# Editing an antibody against dynein light chain Tctex-type 1

Target, dynein light chain Tctex-type 1 from Spirurina: MMSDTYPVENSASHLVPLSQEVQTISKEALDNIIGNSPYWHVTTNQWSQQAVETITTNLVKLNKPYKYIVTCVIMQTNTGAGLSVSSTCYWDKATDLSFTVRWENKAVVTIVNVFAVAI

Starting Fv, with heavy chain (HC) and light chain (LC) each numbered sequentially: VH: EVQLVESGGGLVQPGGSLRLSCAASGFSFSLYIMSWVRQAPGKGLEWVSLIWVGGTAYYADSVKGRFIISRDNSKNTLYLQMNSLRAEDTAVYYCARINKKINSLVWGQGTTVTVSS VL: DIQLTQSPSFLSASVGDRVTITCRASQGIDDFLAWYQQKPGKAPKLLIYGASNLHSGVPSRFSGSGSGTEFKLTISSLQPEDFATYYCQQGYDQTRWTFGQGTRLEIK

All structures and outcomes here are computed predictions, not measurements.

## Round 1: HC V53A / LC F32Y

Problem. HC V53 in CDR-H2 rests against target I33 and Q50, its backbone hydrogen-bonding to Q50. LC F32 in CDR-L1 covers the target's N36–P38 loop. Predicted gain, loss or no change from HC V53A / LC F32Y?

Solution. Essentially no change, so the starting design stays. Alanine only grazes Q50, while tyrosine keeps the loop and reaches target K106, which also pairs with LC D31. The effects may cancel.

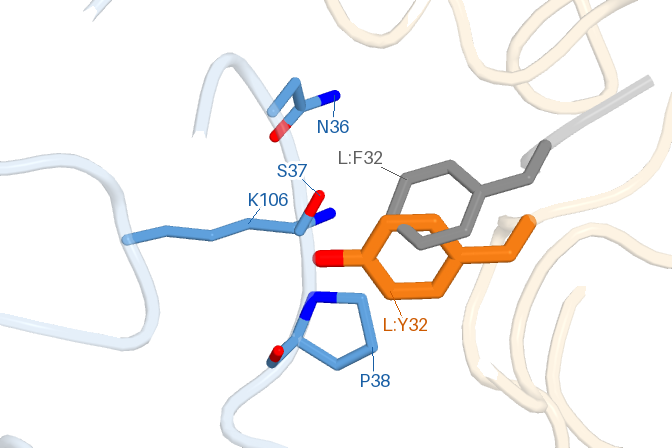
LC F32Y beside target N36, S37, P38 and K106, with the old side chain gray, the new orange and the target blue. Dashes in these pictures mark polar contacts in a single prediction; only those that persist from model to model count as bonds in the text.

## Round 2: HC Y32Q/V53A

Problem. HC Y32 in CDR-H1 lies against target N32, and HC V53 against I33 and Q50. Is HC Y32Q/V53A a predicted downgrade from the best design so far?

Solution. Yes, a downgrade. No reliable pose emerges. Losing both a ring and a branched side chain may remove too much packing, but neither edit is isolated.

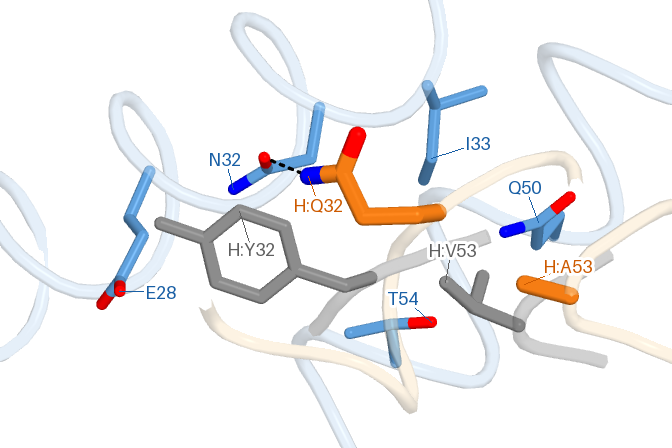
HC Y32Q/V53A with target E28, N32, I33, Q50 and T54.

## Round 3: HC K100M

Problem. HC K100 in CDR-H3 lies along target N32 and I34, hydrogen-bonding to S37 and the I33 backbone, and backbone to backbone with N36. How does HC K100M stack up on predicted binding?

Solution. Behind the best design so far, with its placement uncertain. Methionine has similar reach but lacks the amine that probably anchors this loop.

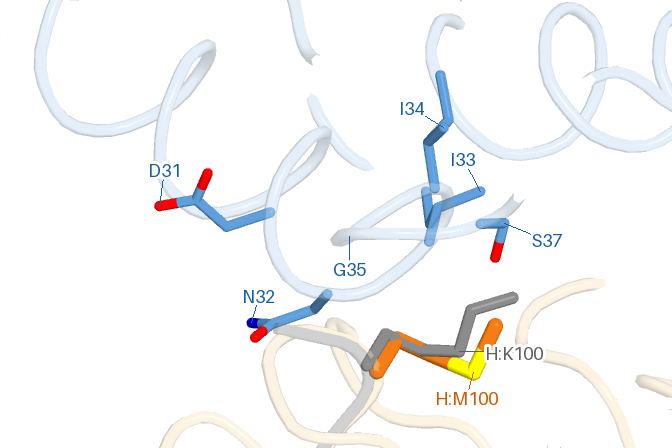
HC K100M with target D31–G35 and S37.

## Round 4: HC L31F/G54M

Problem. HC L31 in CDR-H1 touches target E28 and A29, its backbone bonding to N32. HC G54 in CDR-H2 just brushes Q50 and E53. Predicted gain, loss or no change from HC L31F/G54M?

Solution. A large gain, and both edits carry forward. Phenylalanine gives up the N32 bond but spans target I25, E28, A29, T54 and N58. Methionine lies across Q49, Q50 and E53, with a backbone bond to Q50. Broader coverage of the target's helices likely explains the gain, though the credit cannot be divided.

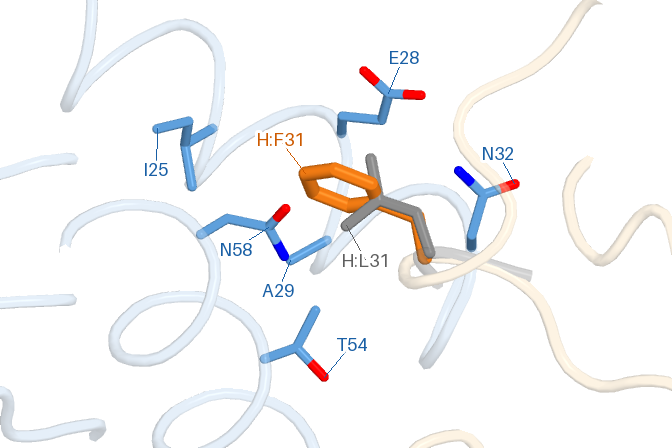
HC L31F with target I25, E28, A29, N32, T54 and N58.

## Round 5: HC V53Y

Problem. HC V53 now contributes mainly its backbone bond to target Q50. Should HC V53Y be considered a predicted downgrade?

Solution. Yes, a large one, with no dependable pose. The ring is probably too bulky for the space beside target I33 and Q50.

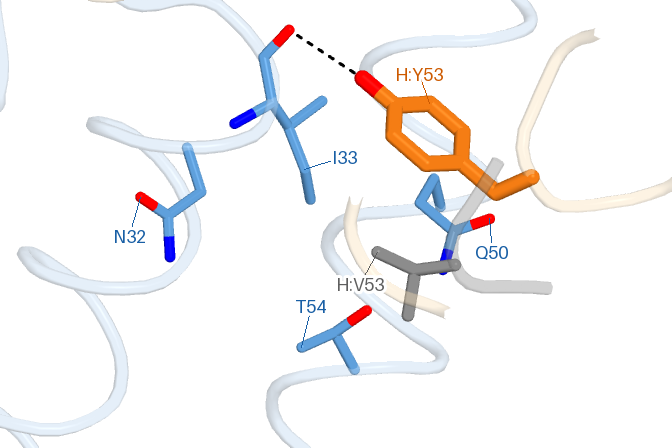
HC V53Y with target N32, I33, Q50 and T54.

## Round 6: HC F31H

Problem. HC F31 bridges target I25, E28 and A29 on one side and T54 and N58 on the other. How does HC F31H compare with the best design so far on predicted binding?

Solution. Far behind it. Histidine hydrogen-bonds to target E28 and, through its backbone, N32, but leaves the rest of the patch. Polar bonds seem a poor substitute for broad nonpolar contact here.

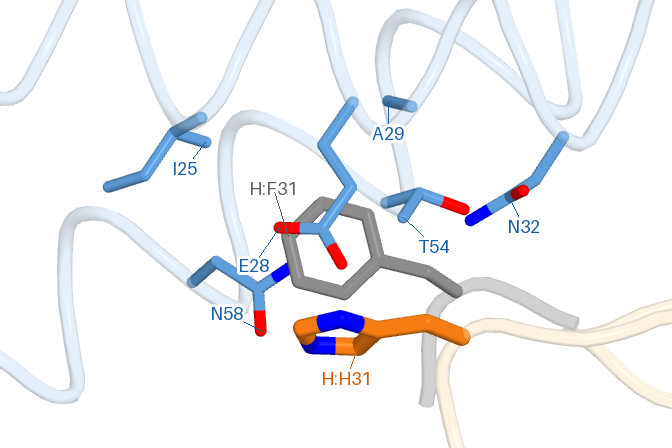
HC F31H with target I25, E28, A29, N32, T54 and N58.

## Round 7: HC F31W

Problem. HC F31 still occupies the patch between target I25 and N58. Predicted gain, loss or no change from HC F31W?

Solution. A loss. Tryptophan touches the same residues, but neighboring HC S30 loses its hydrogen bond to target N58. The larger ring may nudge CDR-H1 out of place.

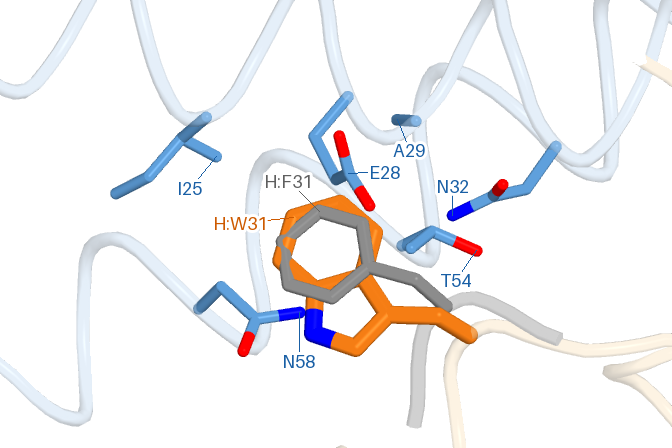
HC F31W with target I25, E28, A29, N32, T54 and N58.

## Round 8: HC K100Q

Problem. HC K100 hydrogen-bonds to target I33, N36 and S37. Does HC K100Q count as a predicted downgrade?

Solution. Yes. Glutamine keeps target N32 and the I33 backbone bond but loses I34, N36 and S37, and HC N103 releases N36. With methionine also losing, the site appears to need both lysine's length and its charged tip.

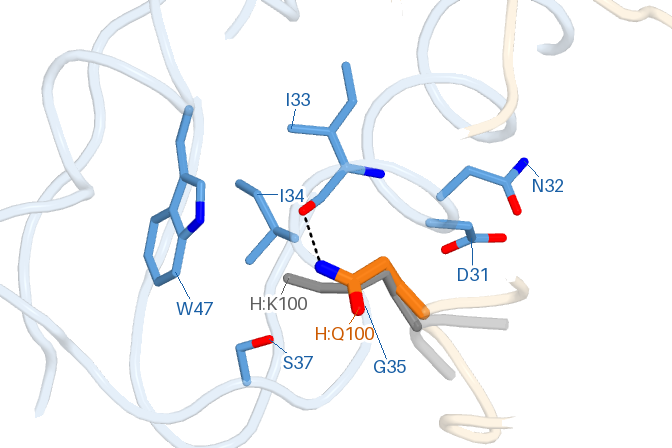
HC K100Q with target D31–G35, S37 and W47.

## Round 9: HC S28T/I33N

Problem. In CDR-H1, HC S28 skims target E28 and HC I33 skims target N32. Where does HC S28T/I33N stand on predicted binding?

Solution. Behind the best design so far. Both new residues make only glancing contact, while HC W52 leaves target W47, HC M54 loses its Q50 bond and HC K100 its S37 bond. The effect looks indirect, perhaps through loop shape, and cannot be assigned to either edit.

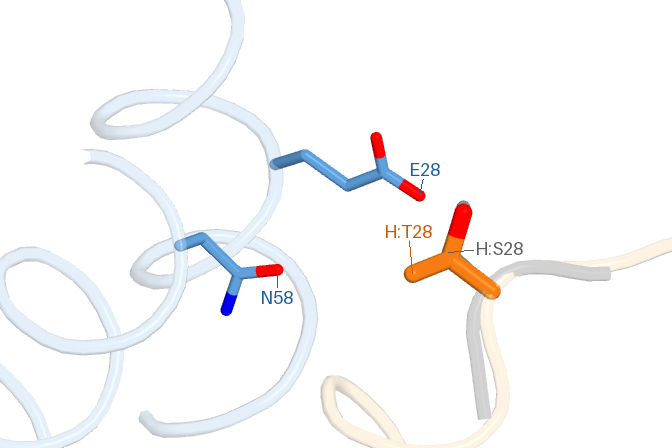
HC S28T with target E28 and N58.

## Round 10: HC V53T

Problem. HC V53 holds target Q50 through its backbone. Predicted gain, loss or no change from HC V53T?

Solution. A gain, and the edit is kept. Threonine retains that bond, contacts target I33 and adds hydrogen bonds to Q50 and T54. Nearby, HC W52 reaches I33 and HC T56 bonds to Q50. A hydroxyl on a valine-sized side chain seems to suit this tight, partly polar spot.

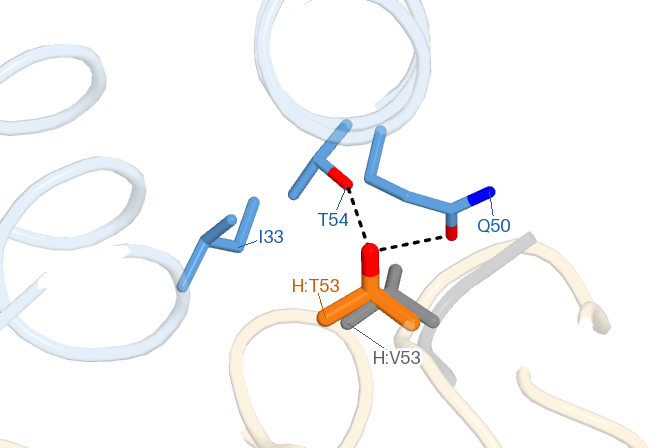
HC V53T with target I33, Q50 and T54.

## Round 11: HC I33V

Problem. HC I33 lightly touches target N32 and I33. Would HC I33V be a predicted downgrade from the best design so far?

Solution. Yes. Valine grazes only N32, and the bond from HC K100 to target S37 disappears, as in round 9. Isoleucine may help position CDR-H3.

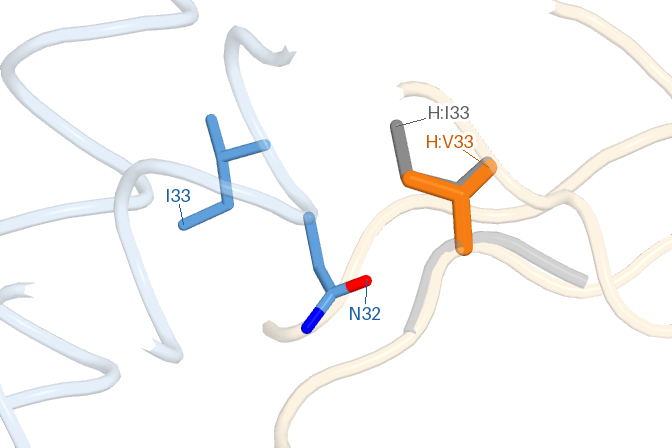
HC I33V with target N32 and I33.

## Round 12: HC F31Q / LC Y92V

Problem. HC F31 covers the patch around target I25 and A29, and LC Y92 in CDR-L3 leans on target P38 and W40. How does HC F31Q / LC Y92V stack up on predicted binding?

Solution. Far behind. Glutamine loses target I25, valine loses P38, and LC D93 leaves W40. Removing aromatic surface is the likely cost, though each edit's share is unknown.

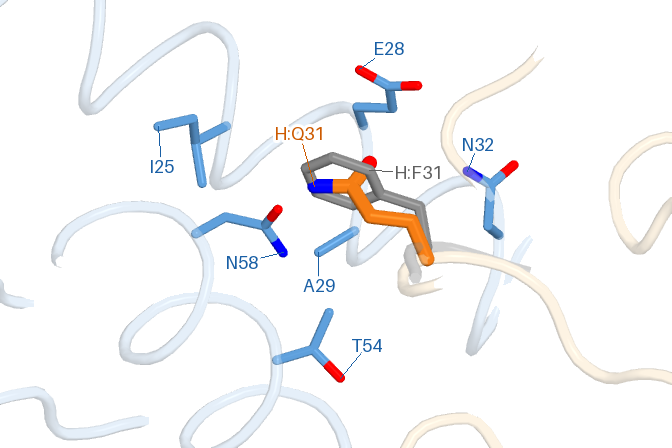
HC F31Q with target I25, E28, A29, N32, T54 and N58.

## Round 13: HC S30N/W52Y

Problem. HC S30 in CDR-H1 hydrogen-bonds to target N58. HC W52 in CDR-H2 sits against target I33, Q46, W47 and Q50. Predicted gain, loss or no change from HC S30N/W52Y?

Solution. A gain, and both edits carry forward. Asparagine keeps N58, and tyrosine keeps the packing while adding a hydrogen bond to W47. HC I33 settles onto target I33 and LC Q94 onto W47, although HC T53 and T56 lose bonds to Q50 and Q46, respectively. The smaller ring may allow a closer fit, but it is not tested alone.

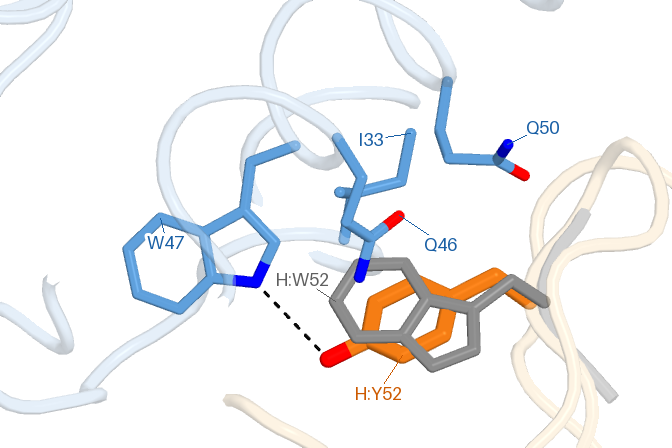
HC W52Y with target I33, Q46, W47 and Q50.

## Round 14: HC T53V / LC F32Y

Problem. HC T53 touches target I33 and bonds to Q50 and T54, while LC F32 covers target N36–P38. Is HC T53V / LC F32Y a predicted downgrade?

Solution. Yes, so neither edit is kept. Tyrosine adds a bond to the target N36 backbone, but valine loses the T54 bond, HC F31 leaves I25, and HC Y52 leaves I33 and Q46. Round 10 suggests that the missing threonine hydroxyl is responsible.

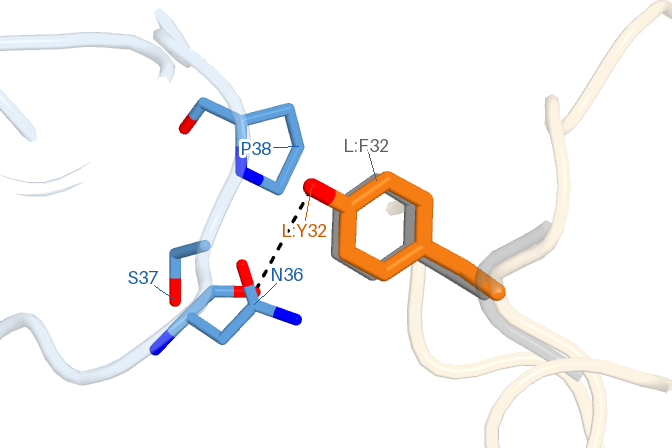
LC F32Y with target N36, S37 and P38.

## What this target wants

The best design overall, from round 13, carries HC S30N/L31F/W52Y/V53T/G54M and is predicted to bind far better than the start, with a confidently modelled interface.

Final sequence: VH: EVQLVESGGGLVQPGGSLRLSCAASGFSFNFYIMSWVRQAPGKGLEWVSLIYTMGTAYYADSVKGRFIISRDNSKNTLYLQMNSLRAEDTAVYYCARINKKINSLVWGQGTTVTVSS VL: DIQLTQSPSFLSASVGDRVTITCRASQGIDDFLAWYQQKPGKAPKLLIYGASNLHSGVPSRFSGSGSGTEFKLTISSLQPEDFATYYCQQGYDQTRWTFGQGTRLEIK

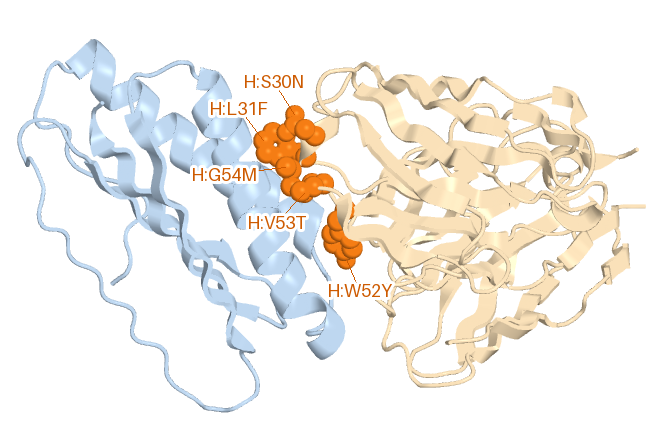
The final complex, with the target pale blue, the binder pale orange and the changed side chains as orange spheres.

On the target's helices, the predictions favor phenylalanine at HC 31, spanning target I25, A29 and T54, and a small hydroxyl-bearing residue at HC 53, bonding to T54. They also favor asparagine at HC 30, tyrosine at HC 52 and methionine at HC 54, each supported only as part of a pair.

Toward the target's N36–W40 loop, they favor lysine at HC 100, apparently supported by isoleucine at HC 33. The rings at HC 32, LC 32 and LC 92 supply packing, though none is tested alone.

They disfavor polar or oversized residues at HC 31, a bulky ring at HC 53, a shorter side chain at HC 33 and uncharged substitutes at HC 100.